The target was a polyketide cyclase / dehydrase and lipid transport protein from Bacillales.

Target sequence: MPIKQYHFETNWQFEADIEQIWGLINEFNYGDWWKGLDSKRIGESSVKIGVGDRFKLFFHTKLPYQLSFESEVVKVNSPTYLEIKAFGELEGSGIWKLSQKGSITHVQCIWNVNSNKKWMNTLAPLLRPAFVWNHNQVMNEGAKGISDSLGVRLVSL

Starting binder: QFEFDDEDVDDFDAEEFDENEDLDEDELEEIAAFLEYVLRNGNGEFSPSVQRAIAALLRLLSR

Predicted starting complex, target first:
């Protein structure tokens, strides 16, 4: 059993056009709308975000513990697909998939990561469910942040 | 949603953890802050046995 390995799947639905949702996710300005999450672009790059662009992400200030990791864009297909590779305290991959049916945009986020944070791995036998619960709280804040930022209805999370 | 498994709690030994881990003060403070957060905000999400184990670990770390 890989005690440091985590698999998360989150599904959101918004009454919104896919391009509105995509604009928030693909711009990597998470500190503008995602409570408790910050991001900072690493190095110089083009105005358009594409493969090879890197960002440092921080969970801090409003969380019980701090995590940071770098992400690198490895695949983009606007406005439906974004894949990143993660390095640092979380290591692995993240995938955003978006689709629209009628007035509803569906957002799926898939994380496959290993934790490289020592005390989290040591305490995982006790605290894994609390870490999973906290991840869900973070994702719920993301859904609320999108809904509030765009003024669109959050249909489900 | 991940469901909690009480079997994982039964295998954990908080006293052995404290004695066998070389954690600095910043790490211990971070752990304590997380445990306080879980106890304050996770009410109803975890079994009573898990809540008691978390509380016991927090008390140990606060000595």
């Amino acid at each position: 059993m890989p005690i440091k390995q985590y698999h998360f799947e989150t599904n959101w639905q918004f009454e919104a056009d896919i391009e509105q949702i995509w604009g928030l996710i693909n711009e990597f300005n998470y500190g503008d709308w995602w409570k408790g999450l910050d991001s900072k672009r690493i190095g110089e790059s083009s105005v358009k975000i594409g493969v090879g662009d890197r960002f440092k992400l921080f969970f801090h200030t409003k969380l019980p513990y701090q995590l940071s990791f770098e992400s690198e864009v490895v695949k983009v297909n606007s406005p439906t697909y974004l894949e990143i590779k993660a390095f640092g305290e979380l290591e692995g991959s993240g995938i955003w998939k978006l689709s629209q049916k009628g007035s509803i945009t569906h957002v799926q986020c898939i994380w496959n990561v290993n934790s490289n944070k020592k005390w989290m791995n040591t305490l995982a036998p006790l605290l894994r469910p609390a870490f999973v619960w906290n991840h869900n709280q973070v994702m719920n804040e993301g859904a609320k942040g999108i809904s509030d930022s765009l003024g669109v209805r959050l249909v489900s999370l | 949603q991940f469901e909690f498994d009480d079997e994982d709690v039964d295998d954990f030994d908080a006293e052995e953890f404290d004695e066998n881990e070389d954690l600095d003060e910043d790490e211990l403070e971070e752990i304590a802050a997380f445990l306080e957060y879980v106890l304050r905000n996770g009410n109803g999400e975890f079994s009573p046995s898990v809540q008691r184990a978390i509380a016991a670990l927090l008390r140990l770390l606060s000595r």

All structures described here, and every gain, loss or tie in binding, were computed rather than measured.

Grafting Phe17→Tyr onto the starting binder, the first parent, left its predicted grip on the target about the same. In a binder loop, Phe17 had rested against target Thr122 and Leu123, whereas the more polar tyrosine found no lasting partner. That contact appeared dispensable, and the parent stayed as it was.

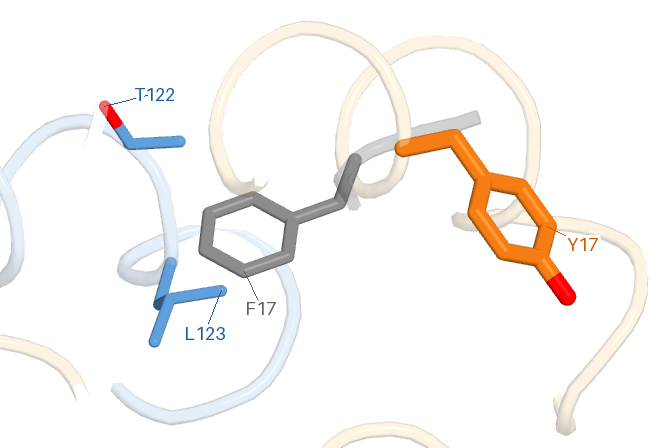
Phe17→Tyr beside target Thr122 and Leu123, with the old side chain gray, the new one orange and target residues blue. Each close-up shows one of several predicted models, with close polar atoms joined by dashes; some don't hold up in repeat predictions, and the text doesn't count them.

The next candidate modeled was Leu23→Phe + Phe34→Val, and it appeared to enhance binding. Loop residue Leu23 had only grazed target Trp119, but the larger phenylalanine lay against Lys118, Trp119 and Thr122. In binder helix 2, Val34 kept target Pro64, Tyr65 and Trp119 while giving up Leu127, Ala130 and Phe131. Contacts also shifted around target Trp133, which gained binder Phe2 and lost Asn41 and Glu45. The new aromatic packing may have driven the gain, though neither change was tested alone. This candidate became the parent.

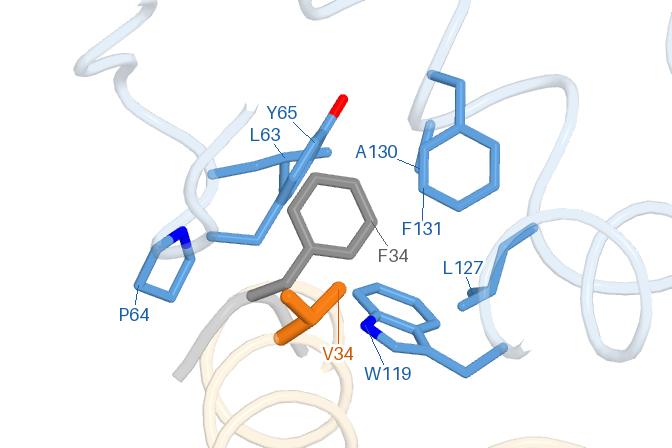
Phe34→Val among target Pro64, Tyr65, Trp119, Leu127, Ala130 and Phe131.

The Asp8→Met variant was predicted to leave the binder about as able to bind as the parent. In helix 1, Asp8 had brushed target Pro125, and methionine reached Ile3 and Arg128. The added packing brought no evident benefit and was not kept.

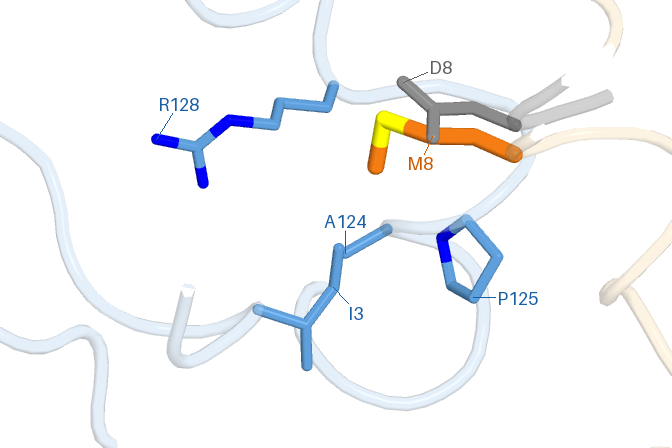
Asp8→Met near target Ile3, Pro125 and Arg128.

Relative to the parent, Val34→Arg greatly weakened the predicted association and was dropped. Valine had nestled against target Pro64, Tyr65 and Trp119, while the arginine candidate could not be placed reliably. A site that accepted both phenylalanine and valine was probably too nonpolar to bury a charge.

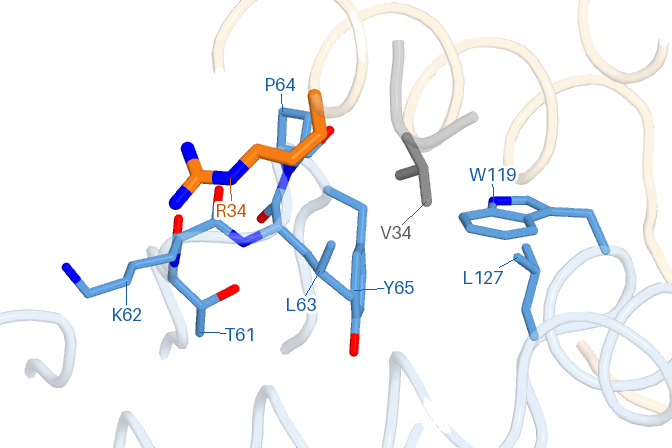
Val34→Arg laid onto the parent's pose, near target Pro64, Tyr65 and Trp119.

The sequence containing Asp8→Met + Tyr37→Phe was computed to bind about as tightly as the parent. Met8 touched target Ile3 and Pro125 this time. In helix 2, Phe37 kept the tyrosine's target partners, Lys62, Leu63, Pro64 and Trp133, and binder Val34 picked up target Leu63. Neither change was retained.

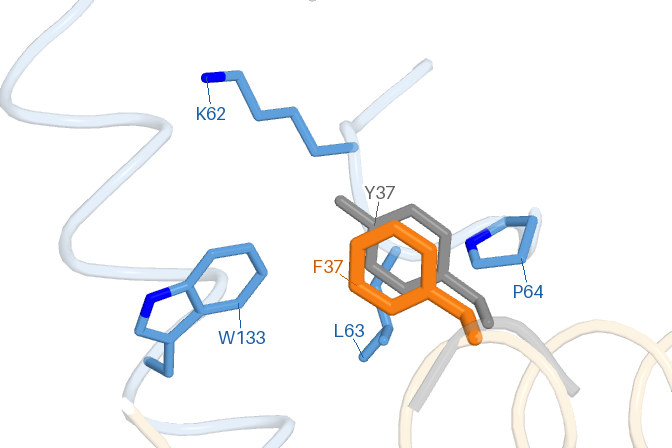
Tyr37→Phe against target Lys62, Leu63, Pro64 and Trp133.

The predicted effect of Glu21→Leu + Tyr37→Phe on binding was roughly neutral, so the parent stood. Loop residue Glu21 had leaned on target Thr122, and leucine, despite being more hydrophobic, made no stable contact. Phe37 again preserved the ring's packing.

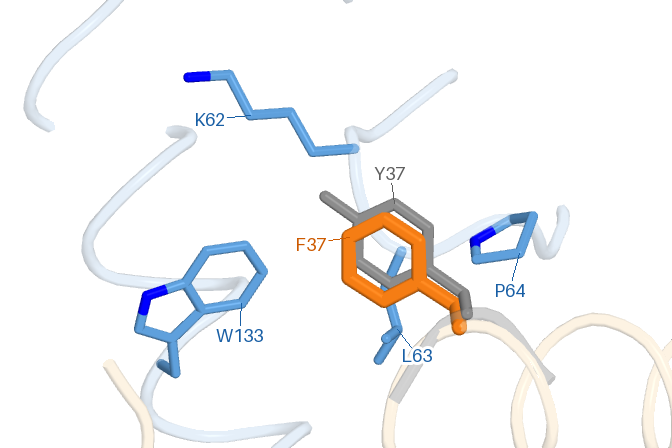
Tyr37→Phe in this pairing, with target Lys62, Leu63, Pro64 and Trp133.

Adding Phe2→Tyr + Ala53→Leu to the parent left its modeled grip essentially unchanged. Loop position 2 lost target Trp133, while Leu53 in helix 3 settled onto target Leu126, which alanine had scarcely reached. Binder Glu45 and Phe46 gained contacts, and Glu21 lost one. Gains and losses may have canceled, or all been minor, and the pair was set aside.

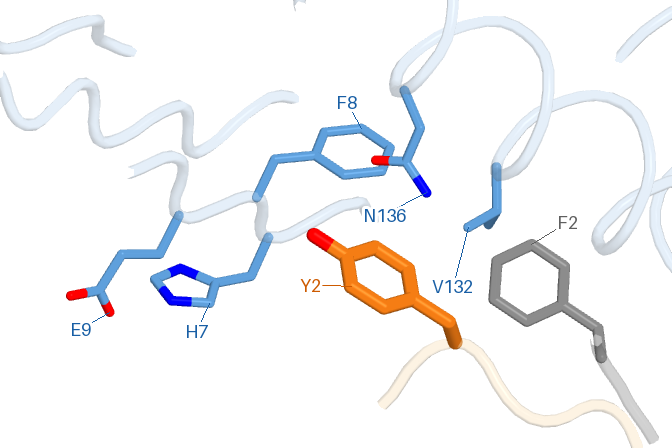
Phe2→Tyr with the parent laid onto the new pose, near target His7, Phe8, Glu9, Val132 and Asn136.

Glu25→Pro was modeled next and appeared to leave binding unaffected. Neither residue engaged the target consistently. Proline often disrupts helices, but its place near the start of helix 2 probably made it tolerable. It was not adopted.

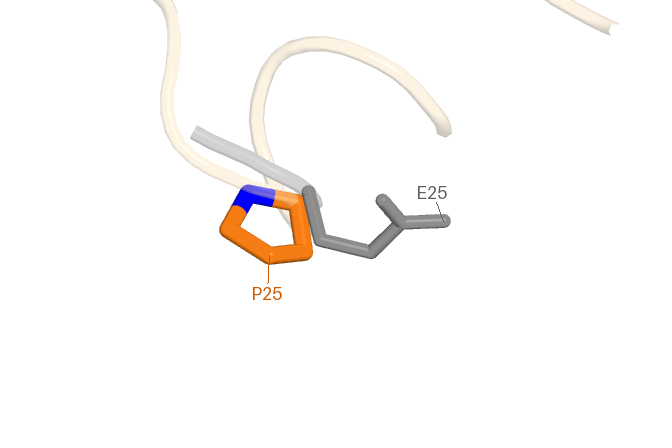
Glu25→Pro, with no target residue close enough to draw.

The Phe2→Ile + Glu21→Asp variant was expected to bind about as well as the parent. Ile2 kept target Trp133 and added Ala130, while the shorter Asp21 let go of target Thr122. Binder Gln1 gained a backbone hydrogen bond to target Trp133, and binder Asp22 met target Lys118. These rearrangements gave no net advantage, and the parent was retained.

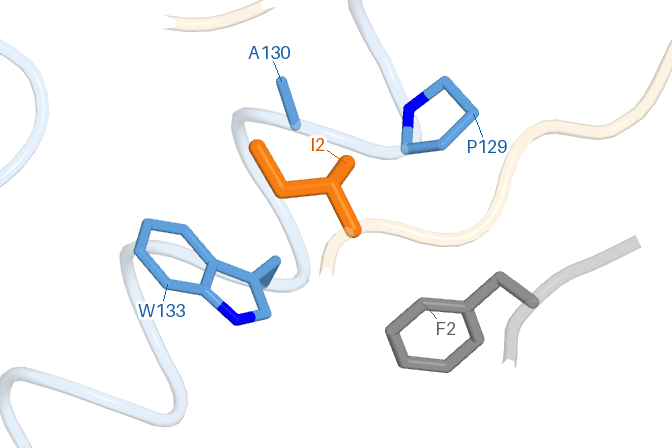
Phe2→Ile with the parent laid onto the new pose, near target Pro129, Ala130 and Trp133.

Compared with the parent, Asp11→Tyr + Ile31→Met did not appreciably alter the computed association. In helix 1, Tyr11 reached target Pro125 where aspartate had had no regular partner. In helix 2, Met31 covered target Trp119 and Leu123 as isoleucine had, and binder Leu35 also reached Leu123. Extra contacts again did not translate into a gain, and both changes were left out.

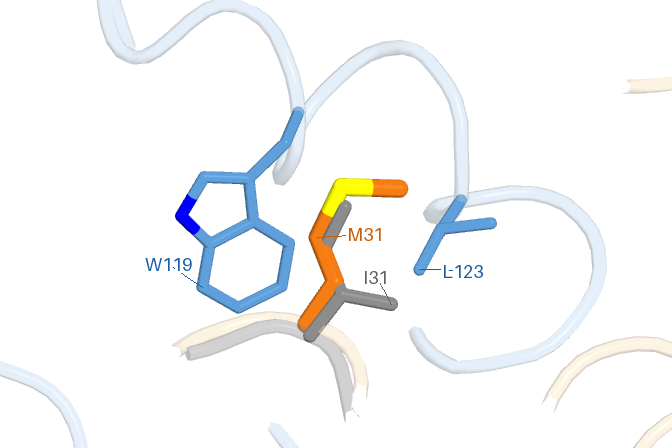
Ile31→Met against target Trp119 and Leu123.

The sequence containing Phe23→Leu + Glu30→His was predicted to bind far more loosely and was discarded. No trustworthy arrangement of the complex emerged. In the parent, Glu30 of helix 2 had packed against target Tyr65 and Trp119, formed a salt bridge with Lys117, and hydrogen-bonded to Trp119 and the Gln66 backbone. A mostly neutral histidine was unlikely to reproduce that network, and leucine removed the ring beside target Lys118, Trp119 and Thr122. Either loss, or both, could have been responsible.

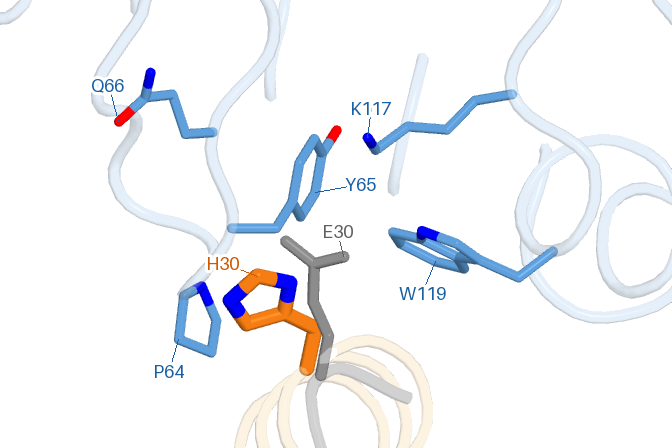
Glu30→His near target Tyr65, Gln66, Lys117 and Trp119.

The computed effect of Tyr37→Phe alone was about neutral. Both rings contacted target Lys62, Leu63, Pro64 and Trp133, suggesting that the hydroxyl contributed little. The parent kept its tyrosine.

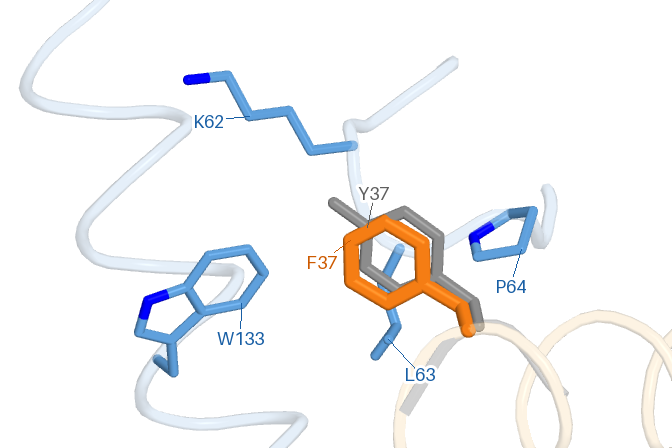
Tyr37→Phe as a single change, beside target Lys62, Leu63, Pro64 and Trp133.

Grafting Gly42→Leu onto the parent improved its predicted grip. Glycine in helix 2 had offered no side chain, whereas leucine lay against target Ala130 and Trp133. Binder Phe46 gained target Pro129, and binder Phe2 left Trp133. Leucine plausibly helped by covering this nonpolar patch, and perhaps by steadying the helix. The change was carried forward.

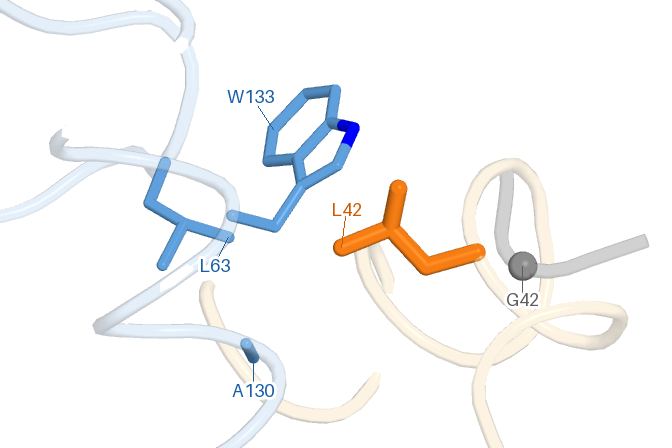
Gly42→Leu near target Leu63, Ala130 and Trp133.

Modeled on that new parent, Phe12→Met + Glu45→Met appeared to enhance binding. Loop residue Phe12 had sat on target Leu123 and Pro125, which methionine only skimmed. In helix 2, Glu45 had made glancing contact with target Pro129 and Trp133, while Met45 packed against both and Ala130. Binder Val50 gained target Leu126, and binder Phe46 lost target Ala130. Replacing a charge beside a hydrophobic surface seemed the likelier source of the gain, but the changes were not separated. Both entered the parent.

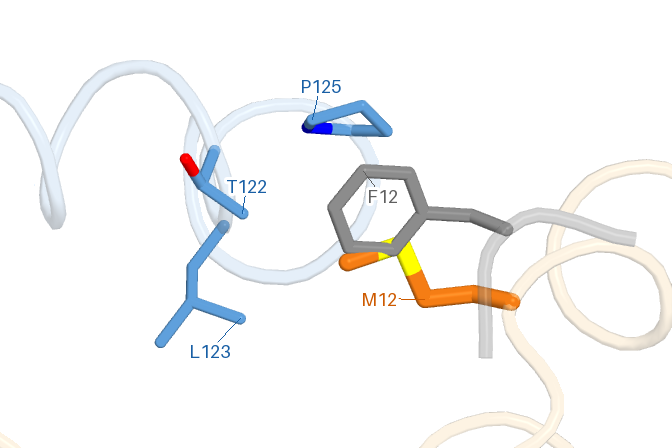
Phe12→Met beside target Thr122, Leu123 and Pro125.

The Tyr37→Asp + Leu42→Phe variant was predicted to leave the binder far less able to bind, and was not kept. Asp37 held only target Pro64, losing Lys62, Leu63 and Trp133. Phe42 kept target Trp133 and added Leu63. Trading the ring at binder position 37 for a short acid probably did the damage, although the extra bulk at 42 could not be ruled out.

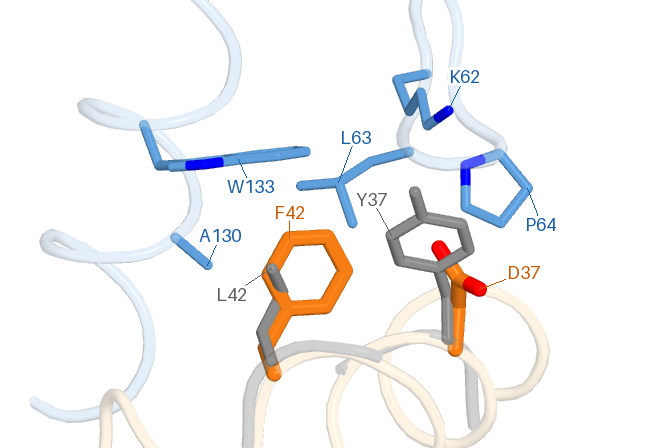
Tyr37→Asp + Leu42→Phe among target Lys62, Leu63, Pro64, Ala130 and Trp133.

Relative to the parent, Glu30→Tyr + Leu57→Ala weakened the modeled association and was rejected. Tyr30 still lay against target Tyr65 and Trp119 but lacked the glutamate's salt bridge and hydrogen bonds. In helix 3, Ala57 lost leucine's faint touch on target Leu123 and Leu126. Binder Glu27 also left target Trp119, and packing shifted around target Leu127. The missing polar network was a plausible cause, though the smaller residue at 57 may have contributed.

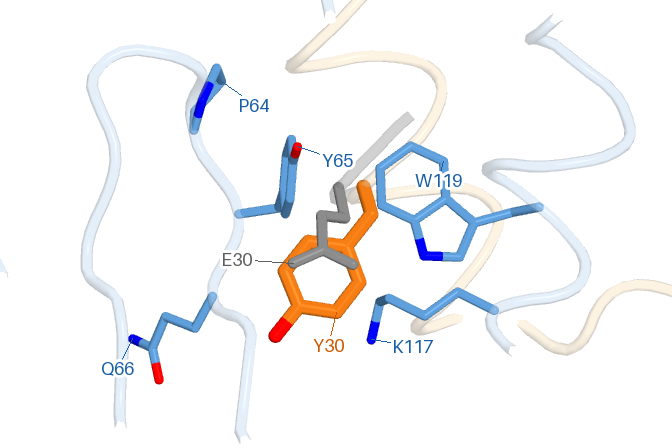
Glu30→Tyr near target Tyr65, Gln66, Lys117 and Trp119.

The best design overall carried Phe12→Met + Leu23→Phe + Phe34→Val + Gly42→Leu + Glu45→Met. It was predicted to bind far better than the starting binder, with a confidently modeled interface.

Final sequence: QFEFDDEDVDDMDAEEFDENEDFDEDELEEIAAVLEYVLRNLNGMFSPSVQRAIAALLRLLSR

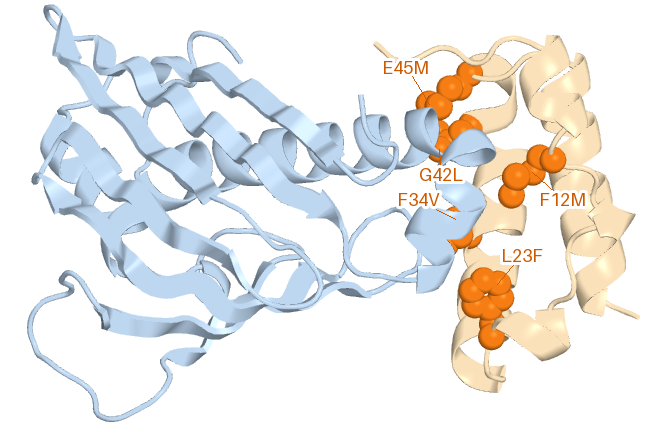
The whole final complex, with the target pale blue, the binder pale orange and side chains that differ from the start as orange spheres.

The predictions favored a largely hydrophobic face on binder helix 2 with one polar anchor, Glu30, paired with target Lys117, Trp119 and the Gln66 backbone. Around target Trp119, they favored an aromatic ring at binder position 23 together with valine at 34, and either isoleucine or methionine at 31. Tyrosine or phenylalanine at binder position 37 bridged the target's Lys62–Pro64 loop and Trp133. Nonpolar side chains at 42 and 45, leucine and methionine here, covered target Pro129, Ala130 and Trp133, while binder Val9, Leu35, Val50 and Ile54 covered target Leu126 and Leu127.

The predictions argued against arginine at binder position 34, and against the paired changes that removed Glu30 or put an acid at 37. The changes tried at 2, 8, 11, 17, 21, 25 and 53 offered no computed advantage, even when they added contacts.